The target is the beta-lactamase hydrolase-like protein phosphatase-like domain-containing protein from Gammaproteobacteria.

Target sequence: MPDSTQDNTQDNLRYIKLTDTVAASPQITADDMSAVAAAGYKIVINNRPDGEAMGQPTSEELRQAAEAAGLEYHYYPLNAFNYPGDDLSAMAALFDDPRGVFAFCRSGTRSSNLWISSRSGDAQGQARQHAQQLGFDVSMSMA

Starting antibody Fv, with each chain numbered sequentially: VH: QVQLQESGPGLVKPSETLSLTCTVSGFSVSSSLWHWVRQAPGKGLEWLGVINSKGKTAYNTPFTSRLTISVDTSKNQFSLKLSSVTAADTAVYYCAREVDDGLLHWGQGTLVTVSS VL: EIVLTQSPDFQSVTPKEKVTITCRASQSVDDNLHWYQQKPDQSPKLLIKHASELESGIPSRFSGSGSGTDFTLTINSLEAEDAATYYCQQGLLLPFTFGQGTKLEIK

Structure prediction before any mutation:
Amino acid sequence: MPDSTQDNTQDNLRYIKLTDTVAASPQITADDMSAVAAAGYKIVINNRPDGEAMGQPTSEELRQAAEAAGLEYHYYPLNAFNYPGDDLSAMAALFDDPRGVFAFCRSGTRSSNLWISSRSGDAQGQARQHAQQLGFDVSMSMA
Amino acid sequence: QVQLQESGPGLVKPSETLSLTCTVSGFSVSSSLWHWVRQAPGKGLEWLGVINSKGKTAYNTPFTSRLTISVDTSKNQFSLKLSSVTAADTAVYYCAREVDDGLLHWGQGTLVTVSS
Amino acid sequence: EIVLTQSPDFQSVTPKEKVTITCRASQSVDDNLHWYQQKPDQSPKLLIKHASELESGIPSRFSGSGSGTDFTLTINSLEAEDAATYYCQQGLLLPFTFGQGTKLEIK
């Protein structure tokens, strides 16, 4: 029997596919960026404000790691104060990029809701229902 | 470490403006979200509003017409003004620093009494 | 706005007993629910963040659980110093809101 080589490094990234090209994830590390690239994503969105938790990687550390892995990096911090942020249309354009988007925050909830909020028309309701079926809390996209 | 201290008059006449300042030490006011919370005697906690380092604010709905929160980065302070006060505004006023969606650092509170 | 309802409003408890306080949200707040302790004439003190994460320096007899709309704060062997009022707070959406409080007294 051939050795069962598995893509566990990419599979050990804990993320959920919202679409074939969009993923939402809990916090990642600088060392995770090569696995993000290997999973086929080209664009990283960091939705977690710096300084939320002790030991949290800074956006600058993650930017350097992402760029070293050949990834485009975007810092778009979200919280209850600023949701859905200052430029939702720019985020919609990133989520629509066919090269693939990997978005993260503390638990993935802010990132998945941002994706929902970036959809228009009937697609937004469908996106919300889909994310909810995947187990995300979708309350932020409804406010 | 991080310390917050409220200051201002403890007695304000009805219809006048309540004005308080929170002085921050051990941390830059430029680096967080800063909140005001109050507590009427014997009552629960009531969130008033929040400000960022660039002066952008959000206020609790009942206060939108009377409340102004401001920041002075040169003094490492942020402030509260509540206009047209009544006896219902008598409370202990707290300033607080947001960390991880919760309020980690609090001032000791200052009682403001609204009375003729 | 998201309304948080605590139970009970008041509880008289014996030291070393287990105490449970609940917080129910009017809509889901995910795990964005925080617990505070307030002793007489003191400012609130953050105990638990994000439903279950114990804040640094808080005794391990305090724990939190829940997600969505139903949350619990537990004190697993009450100490006399735990006599205080306890508040939950949601941080998912503005305005931030607090529960009405639960007062614990020592019998």

All structures and effects on binding here are computed predictions, not measurements.

What happens when the starting design receives heavy p.Glu98Asp and heavy p.Leu104Asp?

Prediction: Computed binding is essentially unchanged. Neither CDR-H3 position holds a steady contact with the target before or after. Nearby, heavy Val99 settles against target Glu52, heavy Asp100 gains a salt bridge to target Arg48, and heavy Asp101 is no longer close to Glu52. These shifts bring no net benefit, so the starting sequence remains the working design.

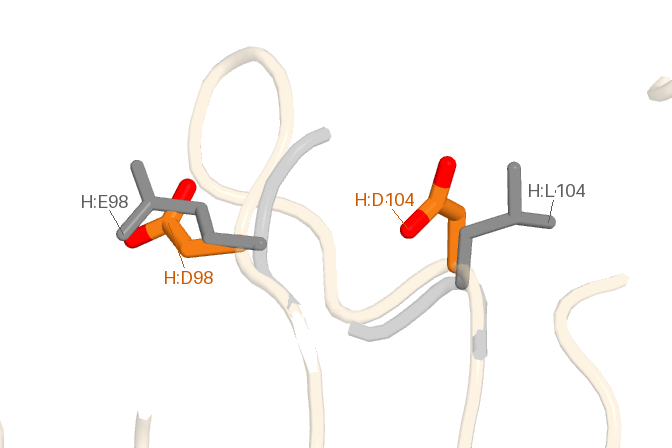
Heavy p.Glu98Asp and p.Leu104Asp, with old side chains gray and new ones orange; target residues, blue in other close-ups, are too distant to appear. Here and below, any dashes link polar atoms that lie close in one sampled model; only those that persist from model to model count as bonds in the text.

How does light p.Asp31Tyr, in CDR-L1, affect the interface?

Prediction: The modelled interaction gets much weaker. Light Asp31 forms a salt bridge with target Arg106, which a neutral tyrosine cannot reproduce. Losing that charge pair is a likely cause, although the variant cannot be placed reliably on the target, leaving the tyrosine's contacts unknown.

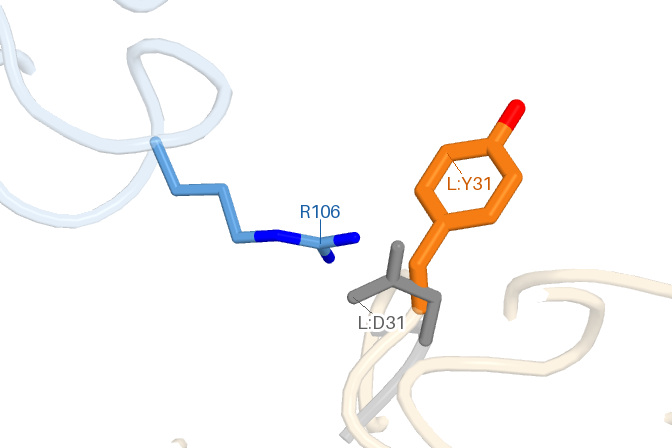
Light p.Asp31Tyr beside target Arg106.

What follows from combining heavy p.Asp101Leu with light p.Asp30Tyr?

Prediction: Expected binding is greatly reduced. In the working design, heavy Asp101 of CDR-H3 lies near the like charge of target Glu52. Light Asp30 of CDR-L1 hydrogen-bonds to target Thr109 and rests against both Thr109 and Asp137. A bulky ring may disrupt that fit, but the variant has no dependable bound structure, and neither substitution can be blamed alone.

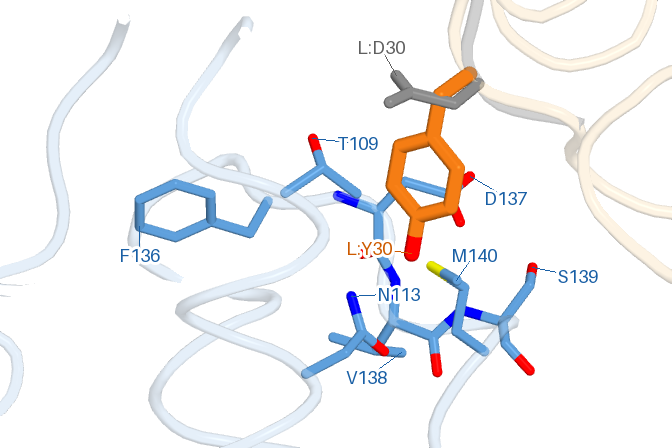
Light p.Asp30Tyr, overlaid on the working design's pose, near target Thr109, Asp137 and Met140.

How does a variant with heavy p.Thr57Tyr and light p.Leu93Met compare?

Prediction: Modelled binding stays about level. Heavy position 57, in CDR-H2, only grazes target Phe81 with either side chain. In CDR-L3, light Leu93 lies against target Met140 and Ala143, whereas methionine merely brushes Ala80, Ser139 and Met140. The looser contact seems tolerated in this pairing, but neither substitution is kept.

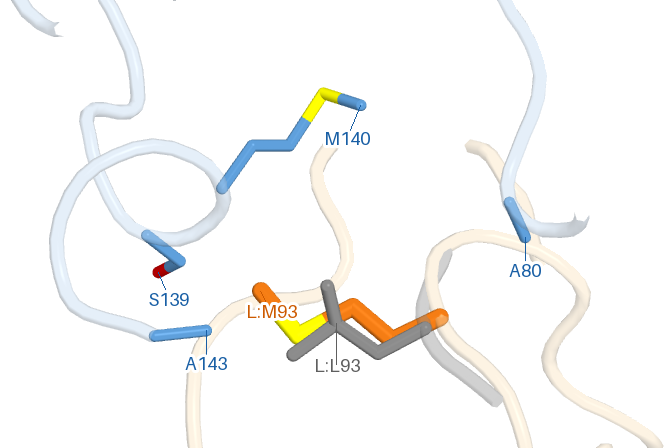
Light p.Leu93Met with target Ala80, Ser139, Met140 and Ala143.

What is the effect of heavy p.Asn52Asp together with heavy p.Asp100Gly?

Prediction: The modelled interaction gets much stronger. Heavy position 52, in CDR-H2, sits against target Phe81 both before and after. In CDR-H3, heavy Asp100 presses a negative charge close to target Glu52, while glycine makes only faint contact there. Relief of repulsion between the two acids is a plausible explanation, though this variant does not separate the substitutions. Both enter the working design.

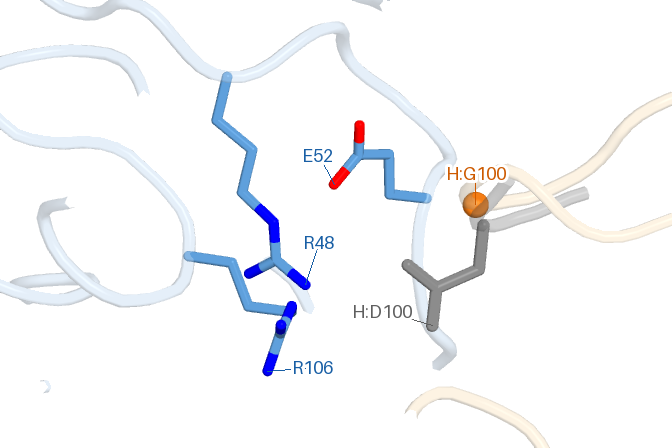
Heavy p.Asp100Gly with target Arg48, Glu52 and Arg106.

What do heavy p.Val99Ile and light p.Asn32Val do in this background?

Prediction: Computed binding is improved. In CDR-H3, heavy Val99 rests on target Glu52, while isoleucine only skims Gly51 and Glu52. In CDR-L1, light Asn32 has no lasting target contact, and valine just reaches target Arg106. Heavy Asp101 also ceases to lie near Glu52, so less repulsion may matter more than these faint contacts. Both substitutions are carried forward, their separate contributions unknown.

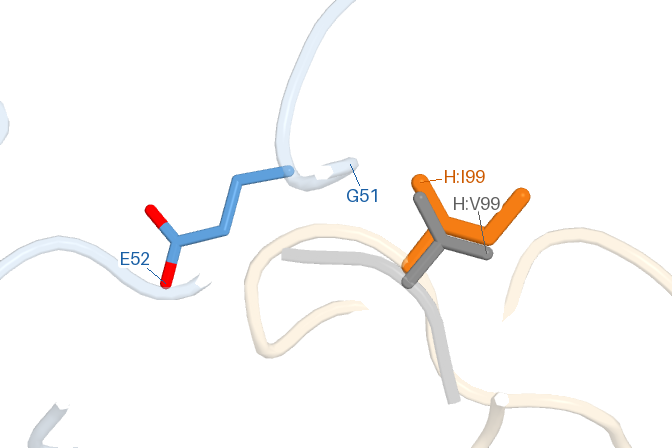
Heavy p.Val99Ile next to target Gly51 and Glu52.

How does the working design respond to heavy p.Ile99Leu plus light p.Asp30Ile?

Prediction: Modelled binding falls sharply. Heavy Ile99 has only marginal contacts to lose, but light Asp30 hydrogen-bonds to target Thr109 and has a backbone hydrogen bond with target Asp137, despite their like charges. No trustworthy placement emerges for the variant. Isoleucine's inability to make side-chain hydrogen bonds suggests a problem at light position 30, although the heavy substitution could contribute.

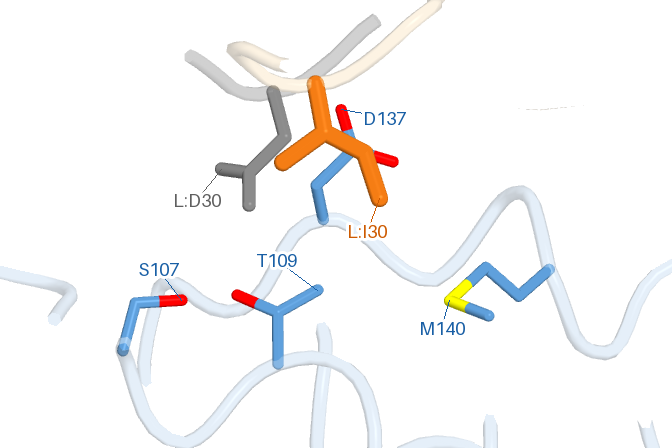
Light p.Asp30Ile among target Ser107, Thr109, Asp137 and Met140.

What does heavy p.Leu33Gln do in CDR-H1?

Prediction: The computed interaction becomes far weaker. Heavy Leu33 lies against the ring of target Phe81, and glutamine still does, so contact alone is not enough. A polar amide is probably a poorer partner for this aromatic surface than leucine's branched hydrocarbon, and burying it costs favorable interactions with water.

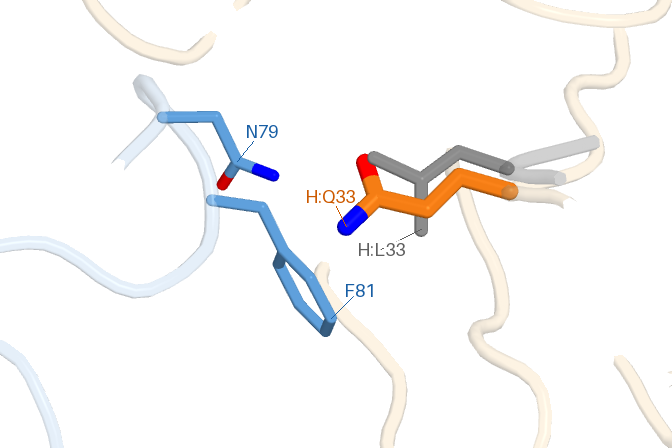
Heavy p.Leu33Gln with target Asn79 and Phe81.

How does heavy p.Leu33Ser fare at the same position?

Prediction: Expected binding is greatly reduced. Unlike leucine, the short, polar serine keeps no steady contact with target Phe81, which probably leaves part of the ring uncovered. Across the interface, light Ser28 loses its backbone hydrogen bond to target Ser139, and the charge of light Asp30 no longer sits near target Asp137. The working design retains leucine.

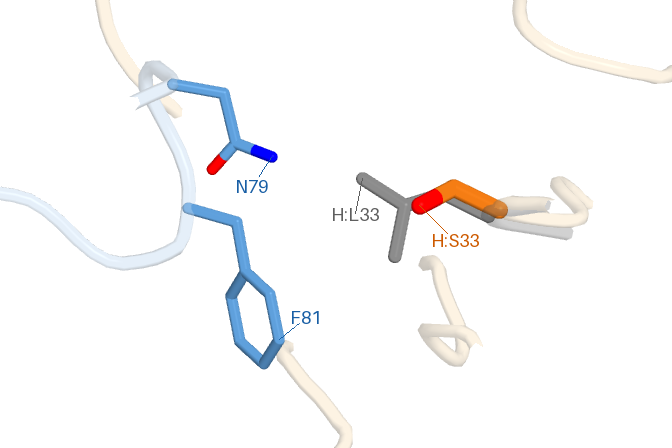
Heavy p.Leu33Ser with target Asn79 and Phe81.

What comes of heavy p.Leu103Phe, in CDR-H3?

Prediction: The modelled interaction gets stronger. Neither side chain steadily touches the target, so the effect appears indirect. Light Phe96 now meets target Ala80, perhaps because the larger heavy residue adjusts how the loops sit together. Light Asp30 sheds its like-charge approach to target Asp137, although backbone hydrogen bonds from light Ser28 and Asp30 are also lost. The substitution joins the working design.

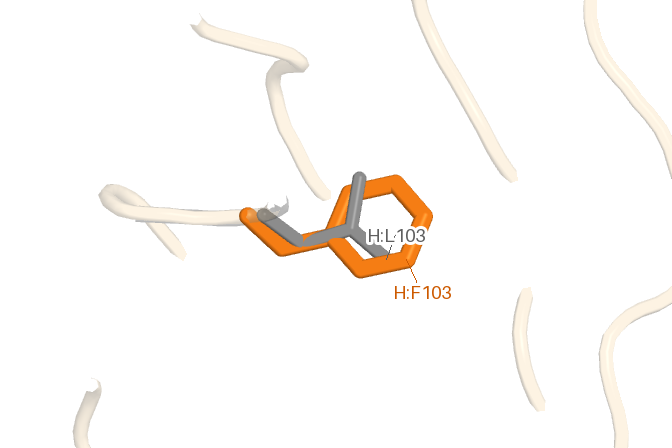
Heavy p.Leu103Phe, with no target residue near enough to be drawn.

What happens when heavy p.Leu33Phe puts an aromatic ring in CDR-H1?

Prediction: Computed binding drops steeply. Phenylalanine contacts target Phe81 as leucine does, so the contacts alone do not explain the loss. Taken with glutamine and serine, the result suggests that heavy position 33 needs leucine's size and shape as well as its nonpolar character.

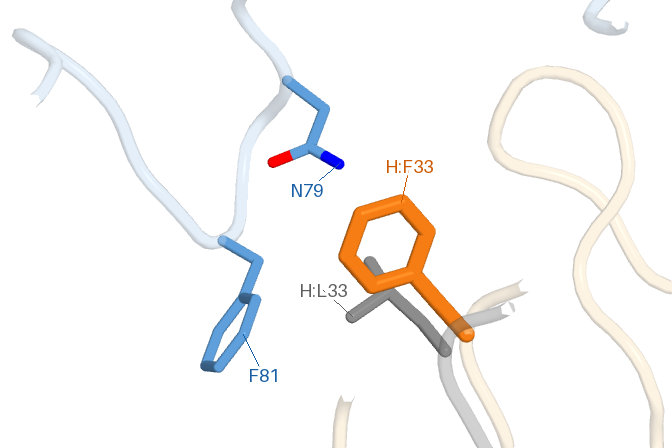
Heavy p.Leu33Phe with target Asn79 and Phe81.

What is the outcome of pairing heavy p.Leu33Asn with light p.His50Arg?

Prediction: Modelled binding is much reduced. In the working design, heavy Leu33 covers target Phe81, and light His50 of CDR-L2 lies against target Arg106 and hydrogen-bonds to it. The variant's bound arrangement is uncertain. Asparagine would offer Phe81 a smaller, polar partner, and arginine would bring positive charge toward Arg106, so either or both could be responsible.

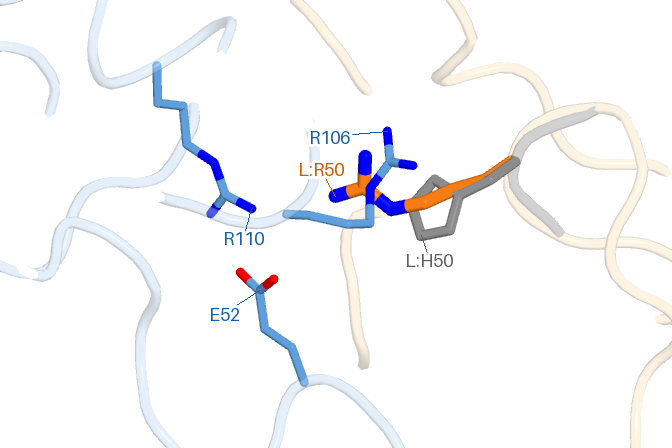
Light p.His50Arg, overlaid on the working design's pose, with target Glu52, Arg106 and Arg110.

How do heavy p.Ala58Leu and light p.Leu93Val perform together?

Prediction: The modelled interaction weakens greatly. Heavy position 58, in CDR-H2, still meets target Phe81, though leucine may crowd a space that suits alanine. Light Leu93 rests on target Ser139 and Met140, whereas the shorter valine only brushes Ala80. A salt bridge gained between light Glu53 and target Arg106 does not compensate. Crowding and lost contact cannot be told apart as causes here.

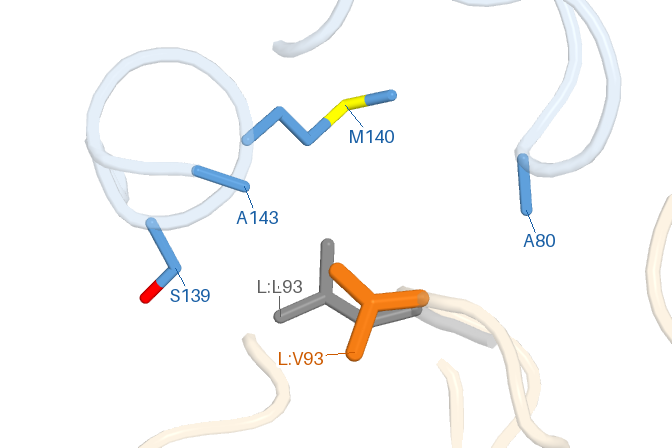
Light p.Leu93Val with target Ala80, Ser139, Met140 and Ala143.

What happens when heavy p.Gly100Asp restores the starting residue in CDR-H3?

Prediction: Computed binding is far weaker. Glycine scarcely touches target Glu52, while the aspartate forms a hydrogen bond with it, backbone to backbone. Light Leu93 also gains contact with target Ala143, but heavy Asp101 again lies close to the negative charge of Glu52. This single substitution shows that glycine is preferred to aspartate here, probably because it reduces the loop's negative charge or allows a more suitable backbone shape.

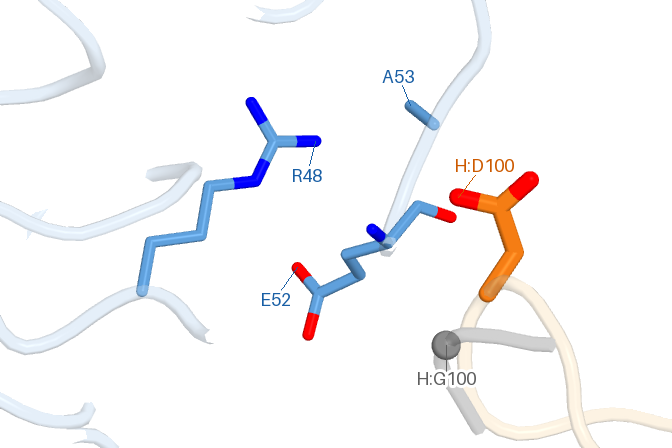
Heavy p.Gly100Asp near target Arg48, Glu52 and Ala53.

What results from light p.Asp31Tyr combined with light p.Leu92Val?

Prediction: There is a large loss of expected binding. The substitutions remove the acid that pairs with target Arg106 and shorten the CDR-L3 side chain lying against target Met140. The complex is too uncertain for new contacts to be read. Since p.Asp31Tyr is very damaging alone in the starting design, this variant says little about valine at light position 92.

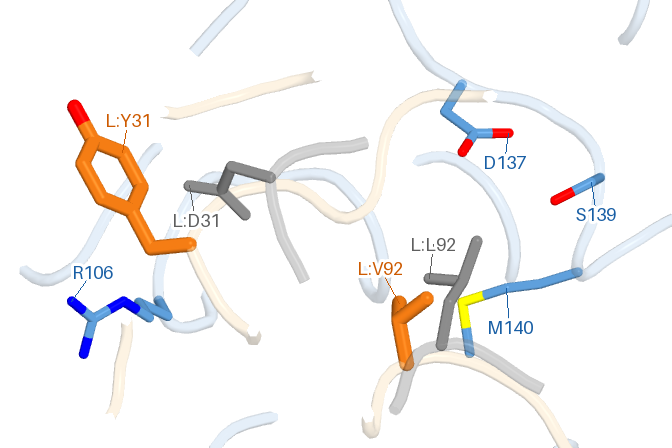
Light p.Leu92Val and p.Asp31Tyr with target Arg106, Asp137, Ser139 and Met140.

How does heavy p.Val50Tyr, in CDR-H2, affect the working design?

Prediction: Modelled binding is severely reduced. Heavy Val50 is one of the side chains surrounding target Phe81. The much larger tyrosine may take up room that the target's ring needs, though no reliable bound structure is available to confirm this. Valine stays.

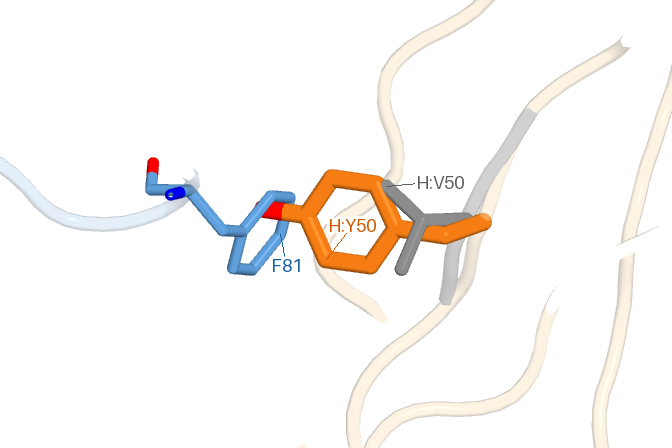
Heavy p.Val50Tyr, overlaid on the working design's pose, beside target Phe81.

The best design overall carries heavy p.Asn52Asp, p.Val99Ile, p.Asp100Gly and p.Leu103Phe, together with light p.Asn32Val. Its predicted binding is much stronger than that of the starting design, and its interface is modelled with confidence.

Its sequence: VH: QVQLQESGPGLVKPSETLSLTCTVSGFSVSSSLWHWVRQAPGKGLEWLGVIDSKGKTAYNTPFTSRLTISVDTSKNQFSLKLSSVTAADTAVYYCAREIGDGFLHWGQGTLVTVSS VL: EIVLTQSPDFQSVTPKEKVTITCRASQSVDDVLHWYQQKPDQSPKLLIKHASELESGIPSRFSGSGSGTDFTLTINSLEAEDAATYYCQQGLLLPFTFGQGTKLEIK

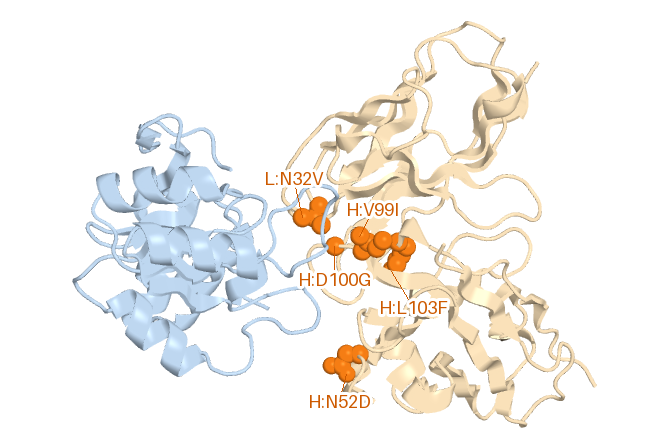
The whole final complex, with the target pale blue, the binder pale orange and side chains that differ from the start shown as orange spheres.

Against this target, the predictions favor a closely fitted pocket for target Phe81, formed by heavy Leu33, Val50, Asp52, Lys56 and Ala58 with light Leu94. Heavy position 33 does best with leucine, a medium-sized aliphatic residue, and poorly with the polar and aromatic replacements tried. Extra bulk is disfavored at heavy position 50, and possibly at 58.

On the light chain, they favor an acid at position 31 and the hydrogen-bonding His50 as partners for target Arg106. Light Asp30 supplies a small polar partner for target Thr109. Hydrophobic replacements at position 30 and arginine at 50 look risky, though each is tested only alongside another substitution. Light Leu92 and Leu93 provide nonpolar cover for target Met140, as light Leu94 and Phe96 do for target Ala80.

In CDR-H3, the predictions favor glycine at heavy position 100 and, apparently indirectly, phenylalanine at 103, while heavy Ile99 and light Val32 are supported as a pair. Overall, they favor binders that preserve the fit around target Phe81, keep an acid paired with Arg106, and avoid bringing negative charge close to Glu52.